User: The target is the HMA domain-containing protein from Daucus carota subsp. sativus.

Target sequence: MLALYFNFVFTVLISSDSAQKIELKVNMKCQKCRTEVLKAVTKVPGVDHVSANVENEVVTIIGDVDPVLVTSKVRKAGKRAEIIGVGPARREN

Starting nanobody, numbered sequentially along its chain: QVQLQESGGGLVQAGGSLRLSCAASGSISSNDIVGWYRQAPGKQREFVAISDEDDNILAGSVKGRFTISRDNAKNTVYLQMNSLEPEDTAVYYCNVFIDDTLYWGQGTQVTVSA

The predicted pose of the binder on its target:
């Protein structure tokens, strides 16, 4: 159970049955590369949260987001990107 | 931890103008991403405008009518909205992406009457 969605306004705004968790494998080995990926992702409709882990090269996107569109935006930023997971969203603490 | 506060929303007649402001409690640098988004009832939150160091990007539905700007010395982001239409009615949110975290404001209501 996501504890944060019991907070009155914040939980309601973030918990959505339509929200997805999208995981991309992206070739980003430096912090500057990571920043460029995150900038590209934020241009996509529906993004609520995004993080990028340089060590395992995974970008995690949470929101009502088209997985194909977000992958395309990352590729247009000059990165190799592959969808490695799409499923129902679960808010991280 | 950055807090964002939108202001400048309200009720306006079609064809009118509003200027939204988004004040940040922390510093916004020139290469931080800032943006405006909106959510109408029953619809997905959609991007309206995004500004980074190199580009200002507007959604197609507002291009030519809306302008994003920022004053980094005041840690403030603006959305100038001209030629407003009833379809622009929504809660408008600003966001900033600083140090790998998206920070969202609480939103300001814009209502455009016919």
């Amino acid at each position: 159970m996501l504890a944060l969605y019991f907070n009155f306004v914040f939980t309601v705004l973030i918990s959505s049955d339509s929200a997805q968790k999208i995981e991309l494998k992206v070739n980003m080995k430096c912090q500057k590369c990571r920043t460029e990926v995150l900038k590209a992702v934020t241009k996509v409709p529906g993004v609520d949260h995004v993080s990028a882990n340089v060590e395992n090269e995974v970008v995690t996107i949470i929101g009502d987001v088209d997985p194909v569109l977000v992958t395309s935006k990352v590729r247009k930023a000059g990165k190799r990107a592959e969808i490695i997971g799409v499923g129902p969203a679960r808010r991280e603490n | 931890q950055v807090q964002l506060q939108e202001s400048g929303g309200g009720l306006v007649q079609a064809g009118g103008s509003l200027r939204l402001s988004c004040a940040a409690s922390g510093s916004i640098s020139s290469n931080d991403i800032v943006g405006w988004y909106r959510q109408a009832p029953g619809k997905q939150r959609e991007f309206v405008a995004i500004s980074d160091e190199d580009d200002n990007i507007l959604a197609g539905s507002v291009k030519g009518r809306f302008t994003i700007s920022r004053d980094n010395a005041k840690n403030t982001v603006y959305l100038q909205m001209n030629s407003l239409e009833p379809e622009d009615t929504a809660v408008y949110y600003c966001n900033v992406f600083i140090d790998d975290t998206l920070y969202w404001g609480q939103g300001t209501q814009v209502t455009v009457s016919a």

Model: Every structure and binding outcome here is a prediction from a modeled interface, not a measurement.

User: Can Ile57Asp, in the binder's CDR2, be regarded as beneficial for engaging the target?

Model: Yes, it is predicted to be highly beneficial. The starting design has no reliable pose, whereas Asp57 lies against the target's helical Lys43 and forms a salt bridge. The gain may come from that pairing, from removing isoleucine, or both. This design becomes the baseline.

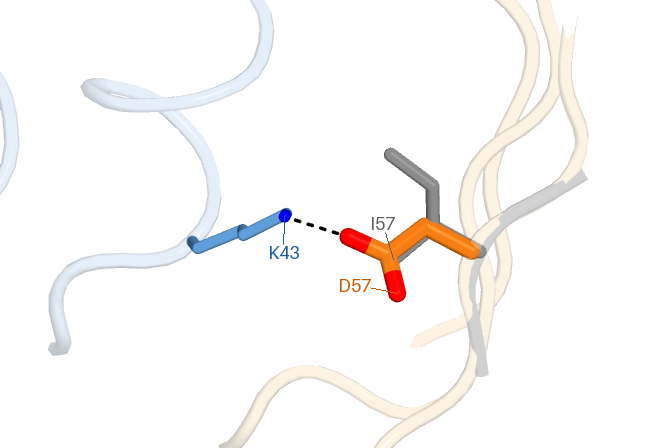
Ile57Asp beside target Lys43, with the old side chain gray, the new one orange and the target blue. In every panel, a dashed line is a polar contact in that particular model; some don't hold up in repeat predictions, and the text doesn't count them.

User: Are Asp55Trp, Asp57Glu and Phe97Glu together harmful or helpful?

Model: Very harmful, the prediction suggests, so the baseline stays. Beforehand, binder Asp55 grazes target Lys39, Asp57 pairs with Lys43, and Phe97 in CDR3 covers Leu38 and Val50. Afterward, no dependable pose emerges. Putting a charge on that hydrophobic patch may be costly, but the replacements are not separated.

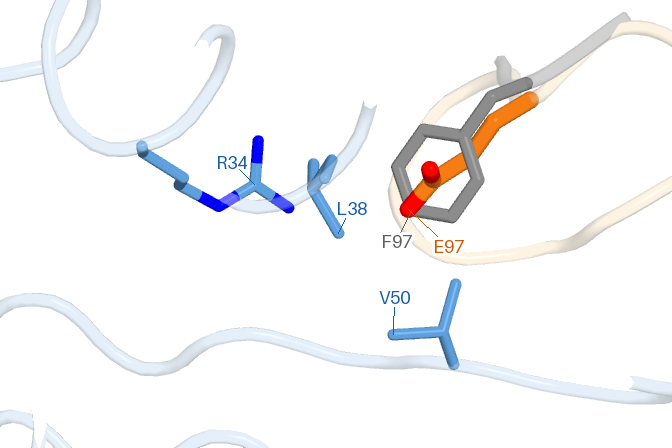
Phe97Glu, laid onto the earlier pose, near target Arg34, Leu38 and Val50.

User: Suppose Asp100Tyr were introduced into CDR3. What would happen to binding?

Model: Little change is predicted, and the baseline stays. Asp100's salt bridge to target Arg34 gives way to a hydrogen bond. Tyr100 also contacts target Arg34, Leu38, Ala52 and Val54 and pairs backbones with Ala52. These gains may be offset by the lost bridge and by binder Asp52 approaching the like-charged target Glu36.

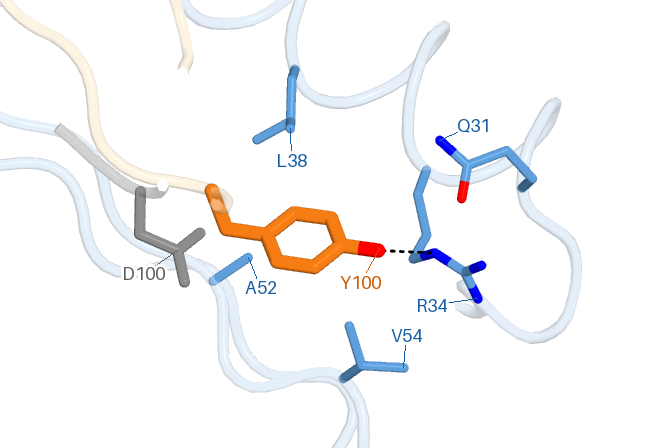
Asp100Tyr among target Arg34, Leu38, Ala52 and Val54.

User: Can Ile50Phe, Asp54Asn and Leu102Met together be regarded as beneficial?

Model: No, they are predicted to be detrimental and are dropped. In CDR2, position 50 keeps target Lys39 but exchanges Lys43 for Thr42, while position 54 loses its salt bridge to Lys32. In CDR3, Met102 rests on target Thr42 and Val50, where leucine only brushes Thr42 and Asp48. Binder Ile33 and Asp52 also lose contacts, and no single cause is established.

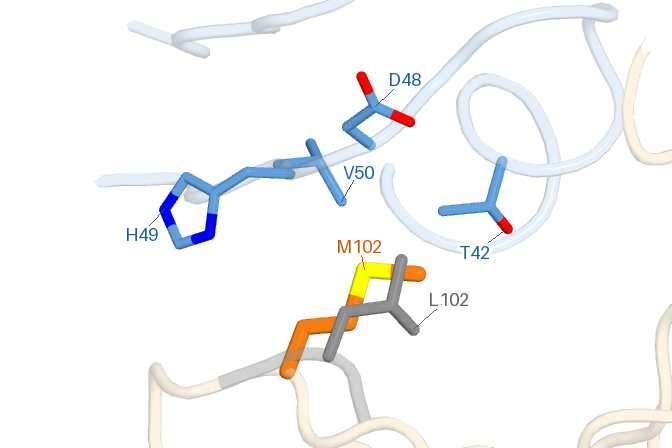
Leu102Met near target Thr42, Asp48, His49 and Val50.

User: Is Ile50Lys harmful or helpful?

Model: Severely harmful in the model, so it is discarded. Ile50 lies against target Lys39 and Lys43, while the variant finds no convincing pose. Another positive charge beside those lysines is probably repelled.

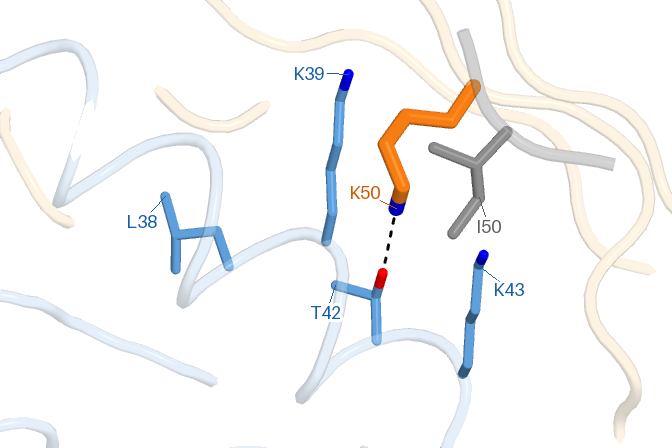
Ile50Lys with target Leu38, Lys39, Thr42 and Lys43.

User: Suppose Ile33Glu, Asp52Val and Phe97Tyr were introduced. What would happen?

Model: Predicted binding would weaken sharply, so the baseline stands. Ile33 in CDR1 normally touches target Thr35, Leu38 and Lys39, Asp52 in CDR2 bridges to Lys39, and Phe97 covers Leu38 and Val50. The variant cannot be placed reliably. Added polarity around Leu38 and the lost bridge could both contribute.

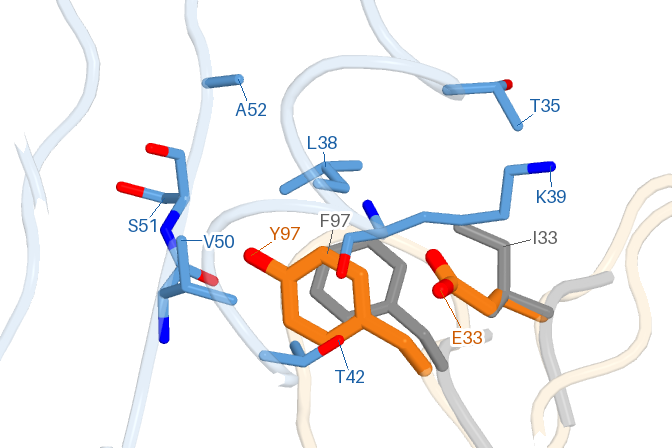
Phe97Tyr and Ile33Glu, laid onto the earlier pose, near target Thr35, Leu38, Lys39 and Val50.

User: Can Phe97Arg be regarded as beneficial?

Model: No, it is computed to be strongly detrimental, and Phe97 stays. Without the ring on target Leu38 and Val50, no trustworthy pose remains. This isolated replacement suggests that the patch needs a nonpolar partner, and target Arg34 nearby may also repel arginine.

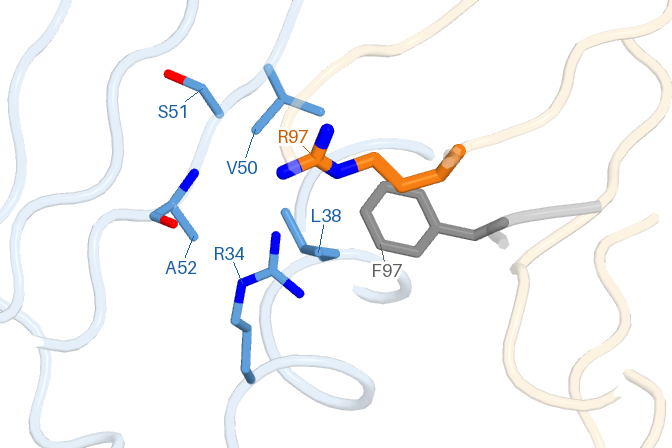
Phe97Arg near target Arg34, Leu38 and Val50.

User: Is Asp100Phe harmful or helpful?

Model: Neither, by prediction, so it is not kept. Phe100 gives up the salt bridge to target Arg34, lies against Arg34, Ala52 and Val54, and pairs backbones with Ala52. Binder Asp52 again nears target Glu36. As with tyrosine, gains and losses seem to cancel.

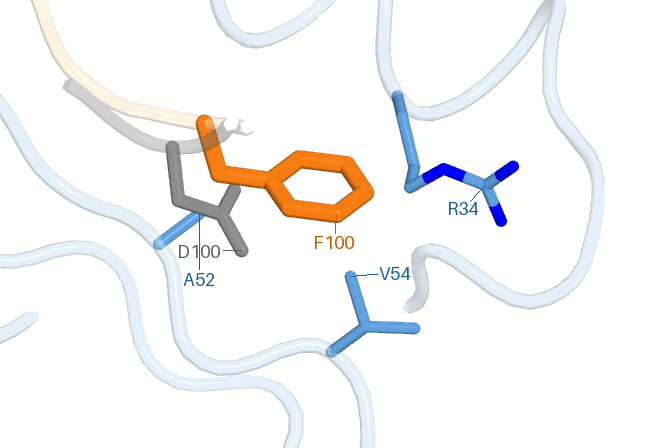
Asp100Phe beside target Arg34, Ala52 and Val54.

User: Suppose Asp52Tyr were introduced. What would happen to binding?

Model: Little change is expected, and the baseline stays. Tyr52 keeps contact with target Thr35 but loses the packing and salt bridge with Lys39. Binder Asp54 also loses its bridge to target Lys32, so neither bridge appears essential.

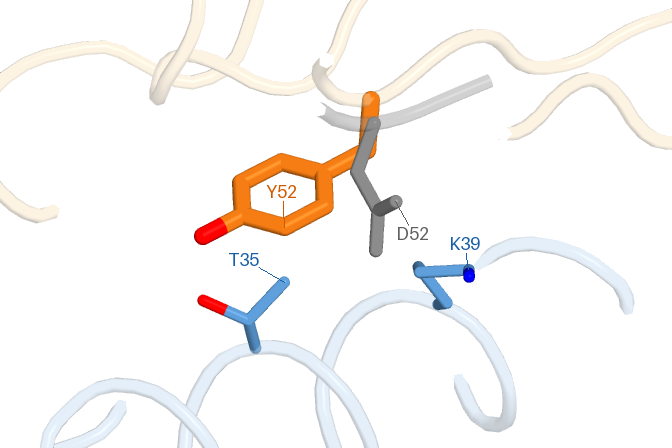
Asp52Tyr with target Thr35 and Lys39.

User: Can Asp100Asn be regarded as beneficial?

Model: Yes, it is predicted to be beneficial and joins the baseline. Asn100 trades the salt bridge with target Arg34 for a hydrogen bond, touches Ser51 and hydrogen-bonds to Ala52's backbone. Binder Leu102 also settles onto target Thr42 and Val50. A compact, neutral amide may suit this spot between helix and strand because it both donates and accepts hydrogen bonds.

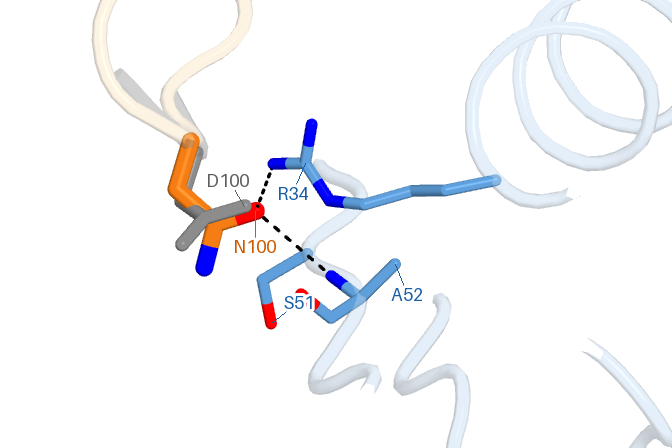
Asp100Asn with target Arg34, Ser51 and Ala52.

User: Are Ile50Met, Ile98Val and Thr101Val together harmful or helpful?

Model: Neither, according to the model, and none is kept. Met50 reaches target Lys43 as well as Lys39, which Ile50 now touches alone. In CDR3, position 98 still makes no lasting contact, and Val101 only begins to skim the target strand from His49 to Ser51. Binder Asn100 rearranges its contacts, with no overall gain.

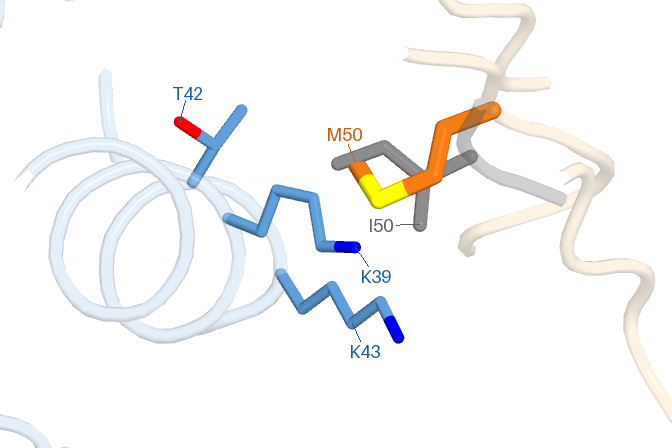
Ile50Met near target Lys39, Thr42 and Lys43.

User: Suppose Ile50Gln, Asp52His and Tyr103Lys were introduced. What would happen?

Model: Predicted binding would improve, and all three enter the baseline. Where isoleucine simply touches target Lys39, Gln50 lies along Lys39 and Lys43 and hydrogen-bonds to Thr42 and the Lys39 backbone. His52 still contacts target Thr35 and Lys39, while binder Asp55 takes over the Lys39 salt bridge. Position 103 in CDR3 has no stable contact either way. Glutamine's hydrogen bonds plausibly help, but their contribution is not isolated.

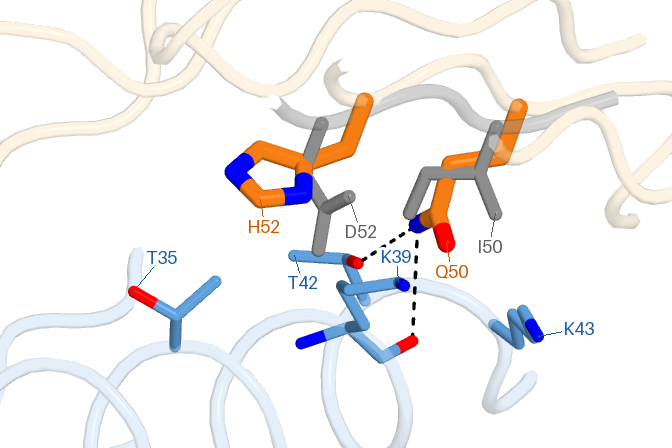
Ile50Gln and Asp52His with target Thr35, Lys39, Thr42 and Lys43.

User: Can Phe97Leu be regarded as beneficial?

Model: No, it is predicted to be detrimental, so Phe97 remains. Leucine still meets target Leu38 and Val50 and adds Thr42. However, the binder's framework loses Gln44's hydrogen bond to target Asp64 and Arg45's links to Val47 and Asp48. The ring may hold the binder in an orientation that permits those contacts.

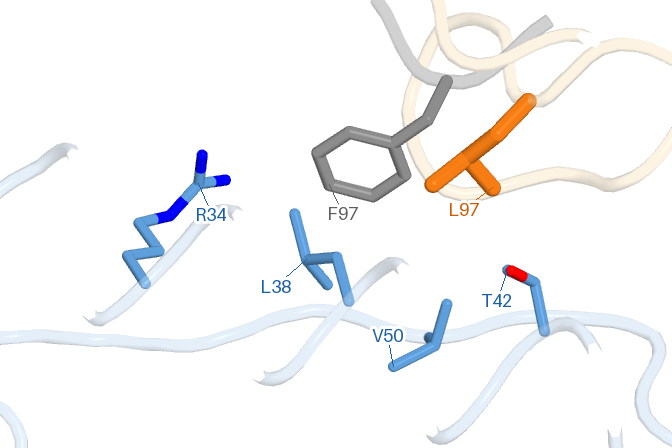
Phe97Leu near target Leu38, Thr42 and Val50.

User: Is Leu102Tyr harmful or helpful?

Model: Very harmful in the prediction, so it is dropped. Leu102 nestles against target Thr42, His49 and Val50, whereas tyrosine contacts Thr42 and Val47 and hydrogen-bonds to Thr42's backbone. Binder Arg45 loses its links to target Val47 and Asp48, and Asn100 its bond to Ala52. The larger ring may displace these neighboring contacts.

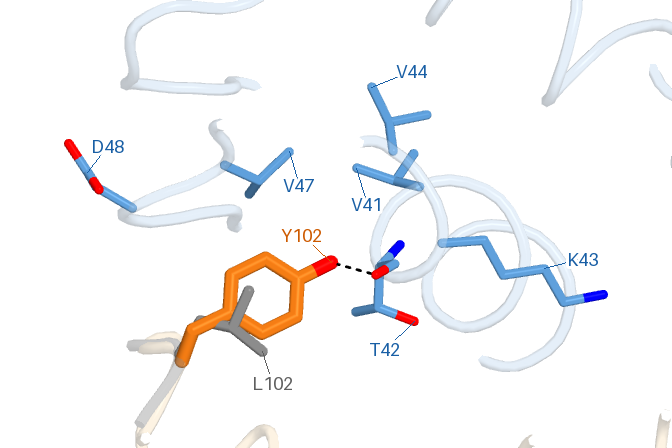
Leu102Tyr near target Thr42, Val47 and Asp48.

User: Suppose Asp57Ala were introduced. What would happen to binding?

Model: Hardly any change is predicted, and Asp57 stays. Alanine loses the salt bridge and only grazes target Lys43. The bridge therefore seems dispensable in this baseline, and the first trial's gain may owe more to removing isoleucine.

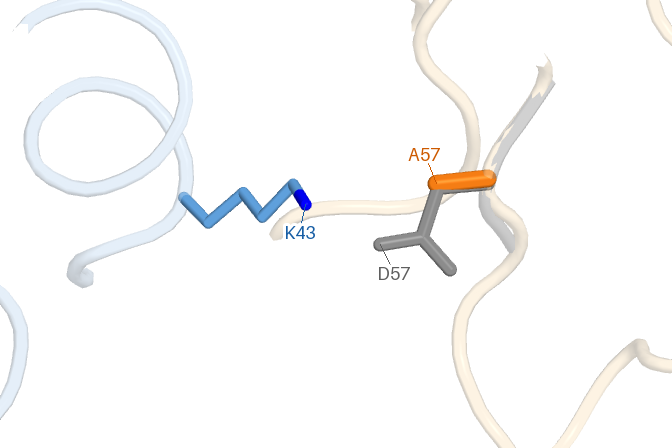
Asp57Ala beside target Lys43.

User: Can Ile33Lys, Thr101Leu and Leu102Asn together be regarded as beneficial?

Model: No, they are predicted to be highly detrimental, and the baseline holds. Beforehand, Ile33 contacts target Leu38 and Lys39, Thr101 brushes Val50, and Leu102 sits on Thr42, His49 and Val50. Afterward, the pose is uncertain. Repulsion from Lys39 and lost nonpolar packing are both plausible causes.

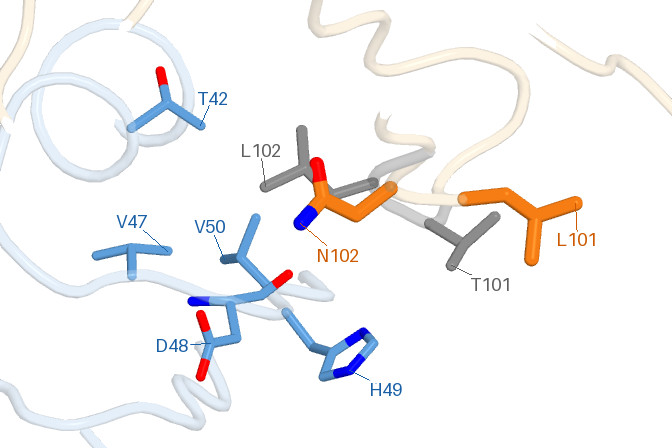
Leu102Asn and Thr101Leu, laid onto the earlier pose, near target Thr42, His49 and Val50.

User: Which design is best overall?

Model: The one carrying Ile50Gln, Asp52His, Ile57Asp, Asp100Asn and Tyr103Lys. It has a confidently modeled interface and far better predicted binding than the start.

Final sequence: QVQLQESGGGLVQAGGSLRLSCAASGSISSNDIVGWYRQAPGKQREFVAQSHEDDNDLAGSVKGRFTISRDNAKNTVYLQMNSLEPEDTAVYYCNVFIDNTLKWGQGTQVTVSA

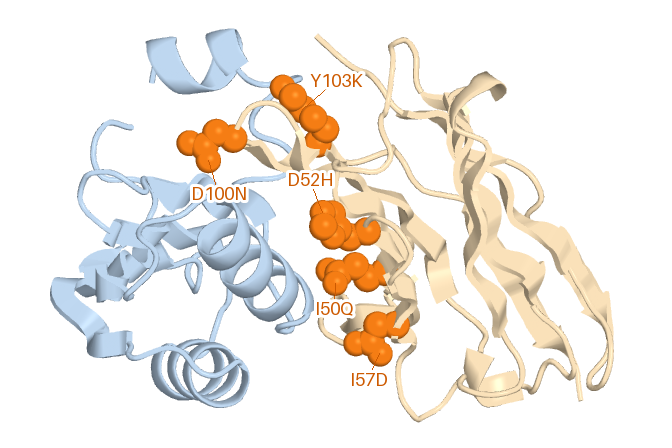
The final complex, with the target pale blue, the binder pale orange and the changed side chains as orange spheres.

User: What does this target want from a binder?

Model: The predictions favor a nonpolar center, with binder Phe97 on target Leu38 and Val50, Leu102 on Thr42, His49 and Val50, and Ile33 on Leu38 and Lys39. Around it they favor neutral hydrogen-bonding side chains: Asn100 toward target Arg34 and Ala52, and probably Gln50 toward Lys39 and Thr42. The framework's contacts, especially Arg45 with target Val47 and Asp48, appear worth preserving.

Binder position 57 does well with a small residue, aspartate or alanine, position 52 tolerates variety, and the CDR2 salt bridges tested seem dispensable. The predictions argue against lysine at position 50, against charged residues or even leucine at 97, and against tyrosine at 102.